Designing a minibinder against a Bacillus cereus group YncE family protein

This site on the YncE family protein from the Bacillus cereus group posed a mixed chemical problem. A valine-rich strand lay among aromatic rings, prolines and polar groups, so the 85-residue minibinder had to cover greasy surface without stranding hydrogen-bonding groups or charges. All structures here were computed, and each change in binding reflects how a structure prediction model judged the interface, with nothing measured.

Target sequence: GVAITPDGSFAYVTNVFSNNVSVIDTSTNTVIATIIGGDTPVGLAITSDGNFVYVVNQNSNNVSVIDTSANTVVVTVPVGSFPFGVAITPDGSFAYV

Starting binder: GLNSENAPRYEFASEAAADAFEEALRRLGIPFERETDRNRVTSPSSPERPVSLRPSRDRARRRISYEVRDADGRRATRSFPAPAQ

The starting design, which served as the first lead, paired its first strand with the target backbone at Val74 and Thr76. Each candidate was made from the current lead and compared with it.

The first candidate was R9Q+Y10N+F12H+R57G. Binder Arg9 only grazed the target, while Tyr10 lay against target Val77 and Pro78, Phe12 covered Val75, and Arg57 formed a salt bridge with Asp67 and hydrogen bonds with Asn51 and Ser69. Predicted binding was greatly reduced, and no reliable pose emerged. Losing hydrophobic cover and a charge pair together was probably too much, although no single mutation could be blamed.

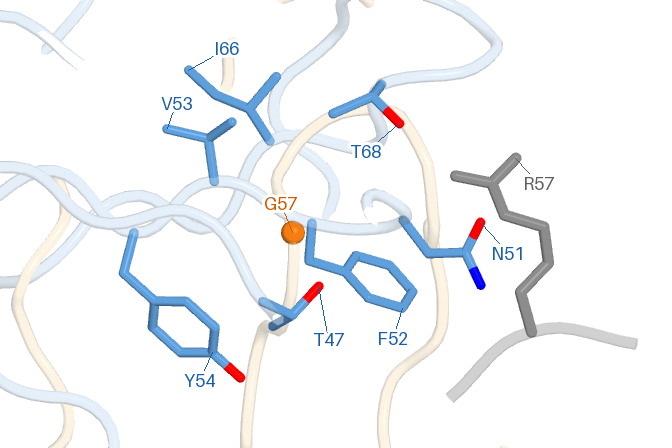
R57G laid onto the earlier pose near target Asn51, Phe52 and Tyr54, with the old side chain gray, the new residue orange and the target's residues blue. The close-ups each come from a single predicted structure, whose polar contacts are dashed; the text counts only contacts that most of the models share.

F12Y changed only the binder ring resting on target Val75. This candidate was predicted to bind far more weakly and could not be placed with confidence. Tyrosine adds just a hydroxyl, which suggested that this spot lacked either the room for it or a partner to replace the water it would shed.

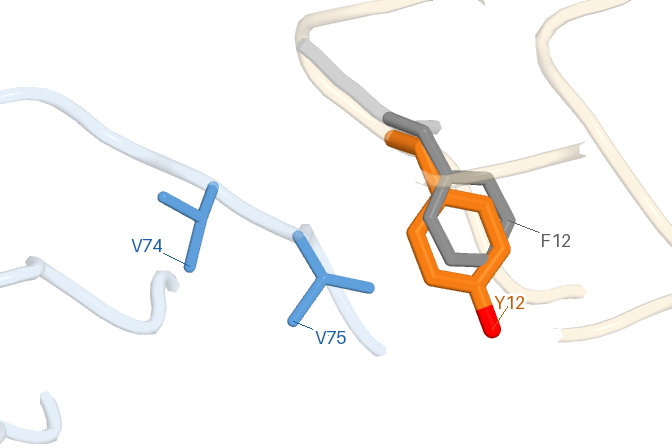
F12Y beside target Val74 and Val75.

I64E replaced a binder isoleucine that leaned on target Asp67. Predicted binding was essentially unchanged, and the lead stayed. The glutamate sat near the like-charged Asp67, and binder Tyr66 lost its contacts with target Val74 and Val75. The contacts did not explain why this was tolerated.

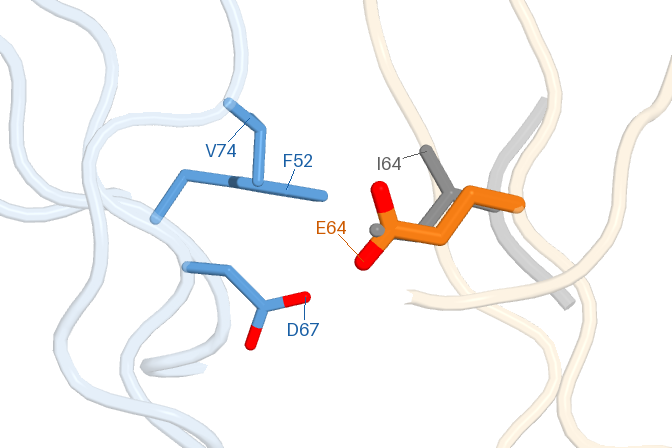
I64E with target Phe52, Asp67 and Val74.

Next came P8A+R9E+F12S+S56A. Binder Pro8 had rested on target Pro78 and Phe12 on Val75, whereas Arg9 and Ser56 were marginal. The result was a much poorer predicted binder with no dependable pose. Serine would leave the valine poorly covered, consistent with the sensitivity seen in F12Y, but the other mutations may have contributed.

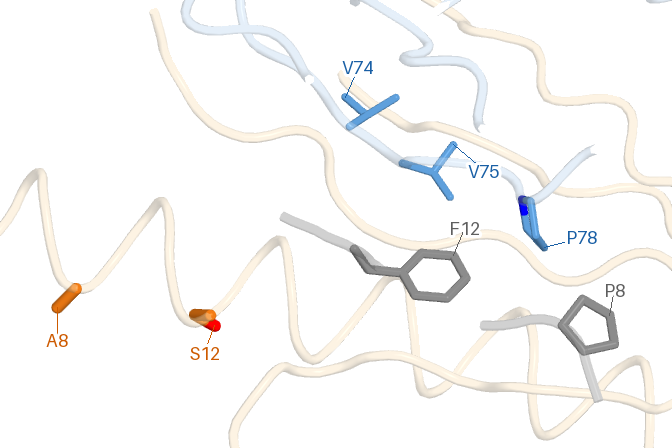
F12S and P8A laid onto the earlier pose, with target Val74, Val75 and Pro78.

G1N+L2N+A13V+Y66S altered two terminal residues without steady contacts and two at the interface. Binder Ala13 touched target Val74 and paired with its backbone, while Tyr66 hydrogen-bonded to that backbone and covered Val75. The set was predicted to diminish binding sharply, leaving the pose uncertain. A branched valine might have crowded the strand pairing, and serine would have removed the ring's packing.

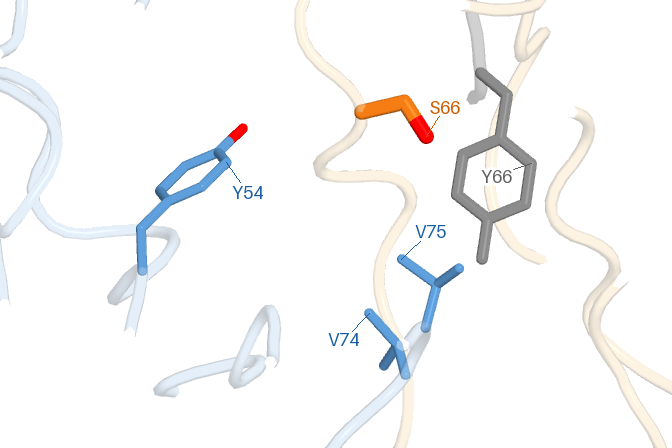
Y66S laid onto the earlier pose near target Tyr54, Val74 and Val75.

G1A+A13L+P55W+S56A revisited the alanine on target Val74 and changed binder Pro55, which nestled against target Phe52 and Tyr54. The other two positions made little contact. Predicted binding was again greatly reduced, without a trustworthy pose. Both leucine and tryptophan added bulk where small residues had sat close to the target, so crowding was plausible.

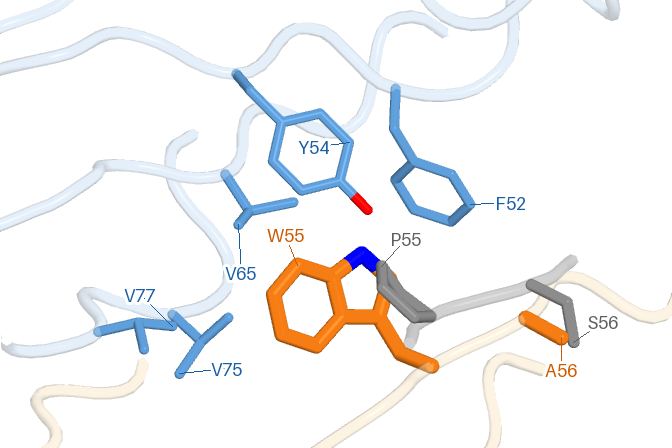
P55W and S56A near target Phe52, Tyr54 and Val65.

In E11Q+R54T+P83Y, binder Glu11 had paired with the backbone of target Thr76, Arg54 had reached Asp91 and Gly92, and Pro83 had skimmed the area around Ala70. This candidate was predicted to bind about as well as the lead and was not kept. Gln11 preserved the backbone bond, which needs no particular side chain. Thr54 lost the hydrogen bond to target Asp91, while Tyr83 gained one to target Ser69, perhaps an even trade.

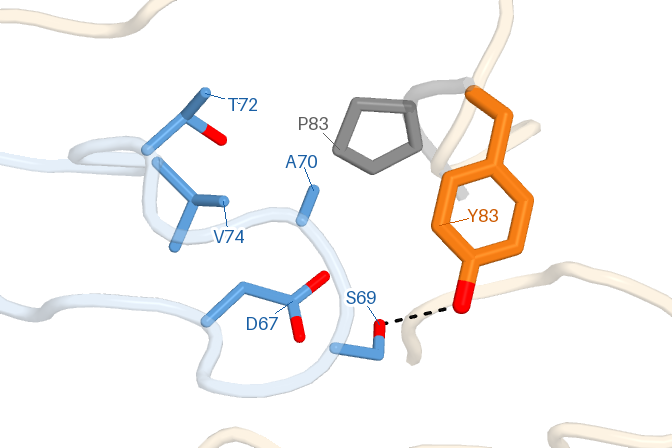
P83Y near target Asp67, Ser69 and Ala70.

Y66F removed the hydroxyl through which binder Tyr66 bonded to the backbone of target Val74. Predicted binding improved, and this became the current lead. Phe66 still covered target Val75, and binder Arg54 picked up contact with target Ser93. The ring was apparently the useful part, and among these valines the hydroxyl may have cost more to desolvate than its bond repaid.

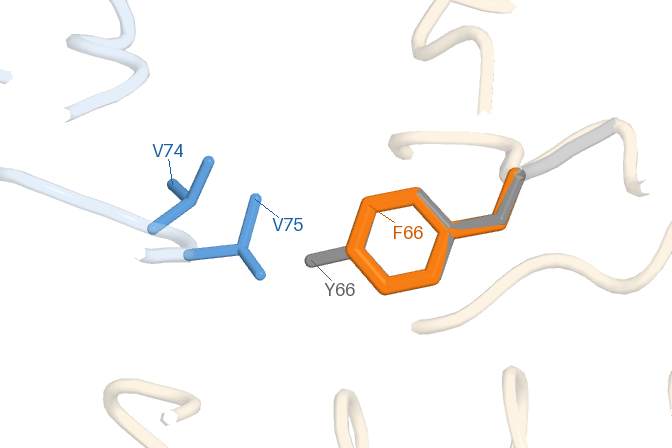
Y66F beside target Val74 and Val75.

Y10F made the same substitution on the binder ring lying over target Val77 and Pro78. It left predicted binding about the same and was not carried forward. Phe10 kept those contacts and, along with binder residues 51 to 53, engaged target Ser81, but contacts with target Ser93 and Tyr54 lapsed. The hydroxyl seemed dispensable in this background.

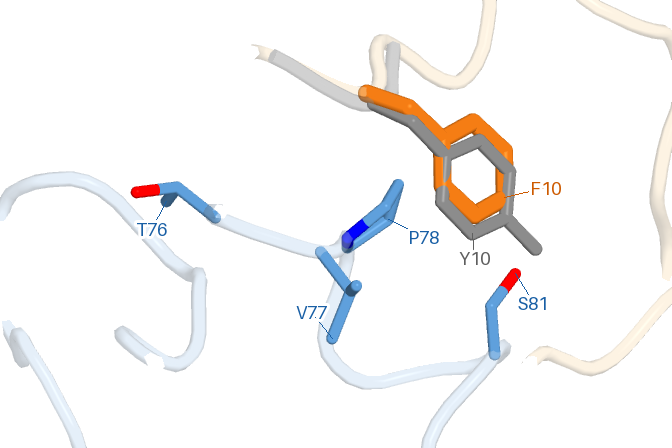
Y10F with target Val77, Pro78 and Ser81.

L53V+R54H+P55A+Q85R mostly affected the third strand. Binder Leu53 had touched target Val75, Arg54 had formed a salt bridge with Asp91, Pro55 had met Phe52 and Tyr54, and Gln85 had brushed Ser69. The candidate was predicted to bind more weakly. Val53 shifted to target Val77 and His54 hardly reached the surface. Ala55 bonded through its backbone to target Tyr54 and Arg85 met target Ala70, but these gains probably failed to offset the lost salt bridge and altered packing.

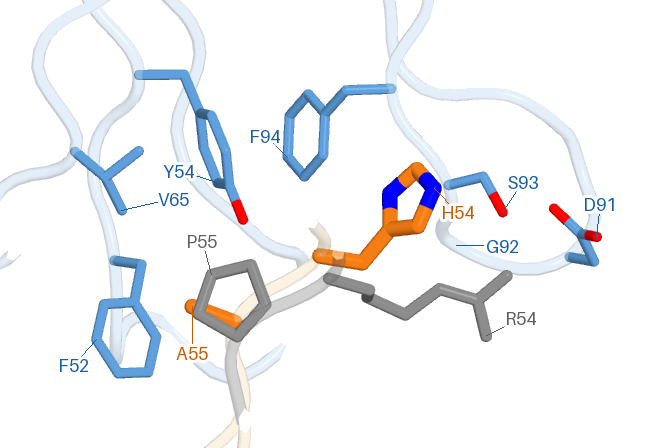
P55A and R54H among target Phe52, Tyr54, Asp91 and Ser93.

P8E+E11T+A13G+R54E changed the binder residues facing target Pro78, Thr76, Val74 and Asp91, respectively. It was a better predicted binder and became the current lead, with Y66F retained. Glu8 still met Pro78, and Thr11 and Gly13 kept their backbone bonds. Glu54 moved to target Pro83, binder Tyr10 and Val51 gained hydrogen bonds to target Ser81, and binder Arg57 lost its bond to target Asn51. Removing the methyl at position 13 may have let the strands settle together, although no mutation was tested alone.

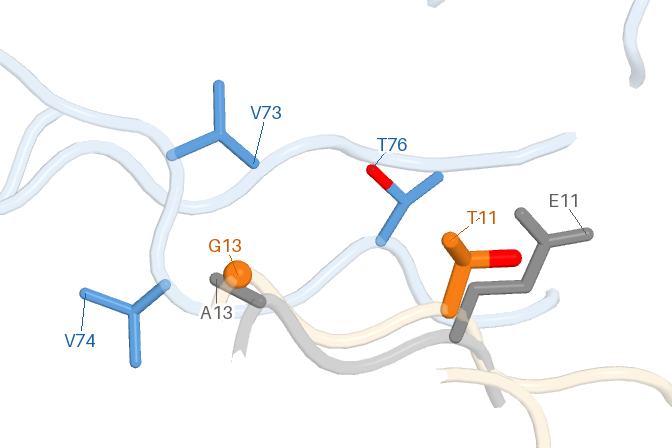
E11T and A13G along target Val73, Val74 and Thr76.

G13A+R49H+V51I+F80Y followed. Binder Gly13 and Phe80 had both engaged target Val74, the Val51 backbone had bonded to target Ser81, and Arg49 had no steady partner. Predicted binding was reduced. Ala13 regained its packing on Val74, yet Tyr80 nearly lost contact, Ile51 disengaged, and binder Ser52 and Ile64 lost their packing. Several small increases in size may together have unseated the binder.

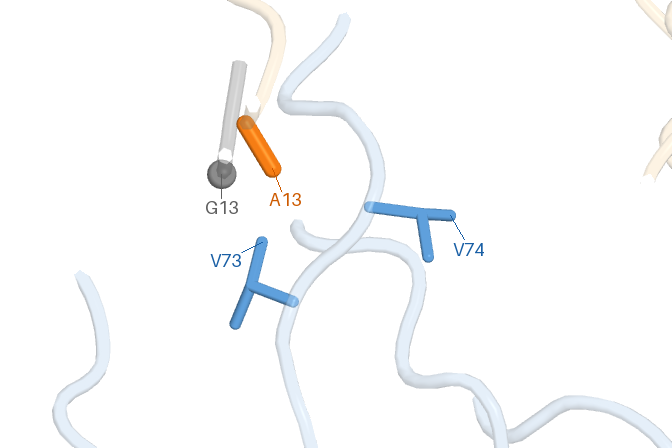
G13A beside target Val73 and Val74.

S56K lengthened a binder residue that scarcely reached target Phe52. Predicted binding was effectively unchanged, so the lead stood. Lys56 remained just as peripheral, which probably explained the tolerance. Elsewhere, binder Arg57 regained its bond to target Asn51 and binder Pro83 met target Ala70, while binder Ser52 left target Ser81.

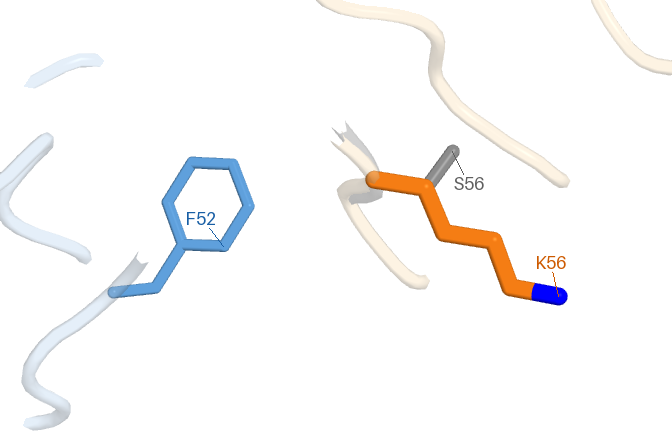
S56K near target Phe52.

With S52V+P55Y+A82Y, the residues replaced were binder Ser52 on target Ser81, Pro55 on target Phe52, and Ala82, which had no stable contact. This combination was predicted to diminish binding severely, and no credible pose was found. As with P55W, a large aromatic at position 55 may not have fitted, though both came with other mutations.

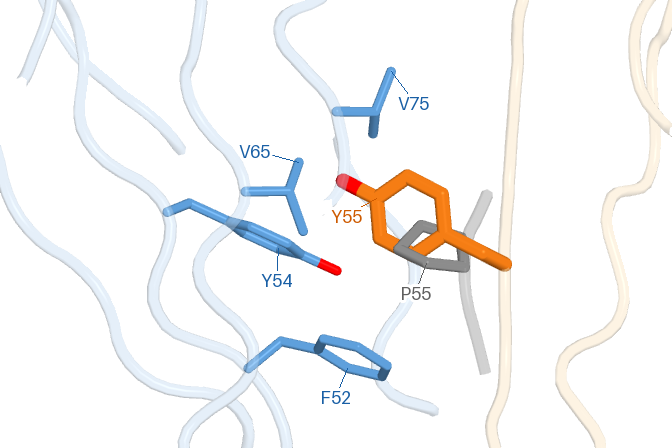
P55Y among target Phe52, Tyr54, Val65 and Val75.

V51A trimmed a binder loop residue that reached target Ser81 only through its backbone. The candidate was predicted to bind much more weakly, and its placement was unreliable. Contacts alone did not explain this, since alanine can make the same bond. Valine may have supported the loop's shape, and the disengagement of Ile51 earlier would fit a need for that particular size.

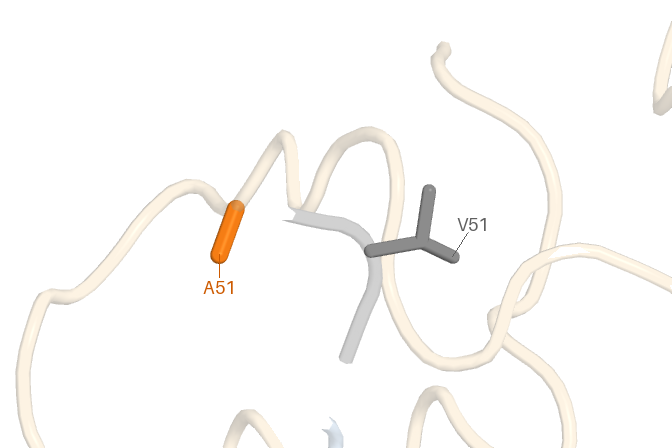
V51A laid onto the earlier pose, with no target residue close enough to draw.

S56K+R57K+S65A combined the mutation near target Phe52 with changes at binder Ser65, which lacked a steady contact, and Arg57, which engaged target Asn51, Phe52, Asp67 and Ser69. The set was predicted to boost binding and became the current lead. Lys57 reproduced the arginine's packing, salt bridge and hydrogen bond, while the other two gained nothing. Because S56K alone had been neutral, the benefit probably involved R57K, S65A or the combination, but the contacts revealed no cause.

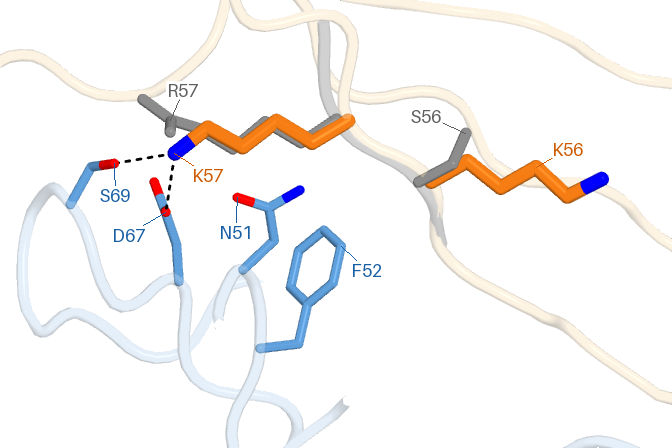
R57K and S56K with target Asn51, Phe52, Asp67 and Ser69.

In L53Y+E54L+R59N, binder Leu53 had touched target Val75 and paired with the Ser81 backbone, Glu54 had rested on target Pro83, and Arg59 had hydrogen-bonded to target Asp49 and Asn51. The outcome was a far poorer predicted binder. Tyr53 moved to target Val77, Leu54 moved to Ser93, and Asn59 kept only the Asn51 bond. Binder Val51, Pro55 and Phe80 also lost contacts, suggesting a wider shift. As with L53V, leaving Val75 accompanied a setback, though neither mutation was isolated.

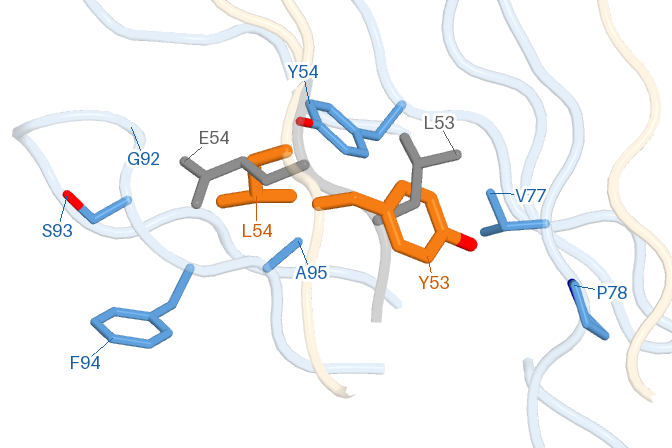
L53Y and E54L near target Tyr54, Val77 and Ser93.

The best design carried P8E+E11T+A13G+R54E+S56K+R57K+S65A+Y66F. It had a confidently modelled interface and was predicted to bind far more tightly than the start.

Final binder: GLNSENAERYTFGSEAAADAFEEALRRLGIPFERETDRNRVTSPSSPERPVSLEPKKDRARRRIAFEVRDADGRRATRSFPAPAQ

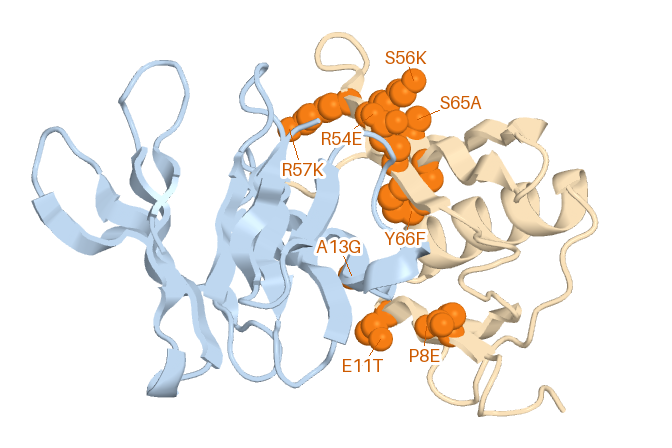
The final complex, with the target pale blue, the binder pale orange and side chains that differ from the start as orange spheres.

Overall, the predictions favored a binder that paired its backbone with target Thr76 and Val74 through positions 11 and 13, then covered the neighboring valines with nonpolar side chains. Position 11 accepted several polar residues, while 13 fared best in designs with glycine. The clearest preference was for phenylalanine over tyrosine at binder positions 12 and 66, both on target Val75. Binder Leu53, Ile64 and Phe80 extended that cover, and either ring served at position 10.

Around this core, the favored designs held target Ser81 through the backbones of binder Val51 and Leu53, set a compact Pro55 against target Phe52, and offered a positive residue at 57 to target Asp67, with binder Arg59 bonding to the nearby polar loop. The predictions argued against adding hydroxyls beside target Val75 or shrinking binder Val51 and, less certainly, against bulk at positions 13 and 55 or replacing Leu53.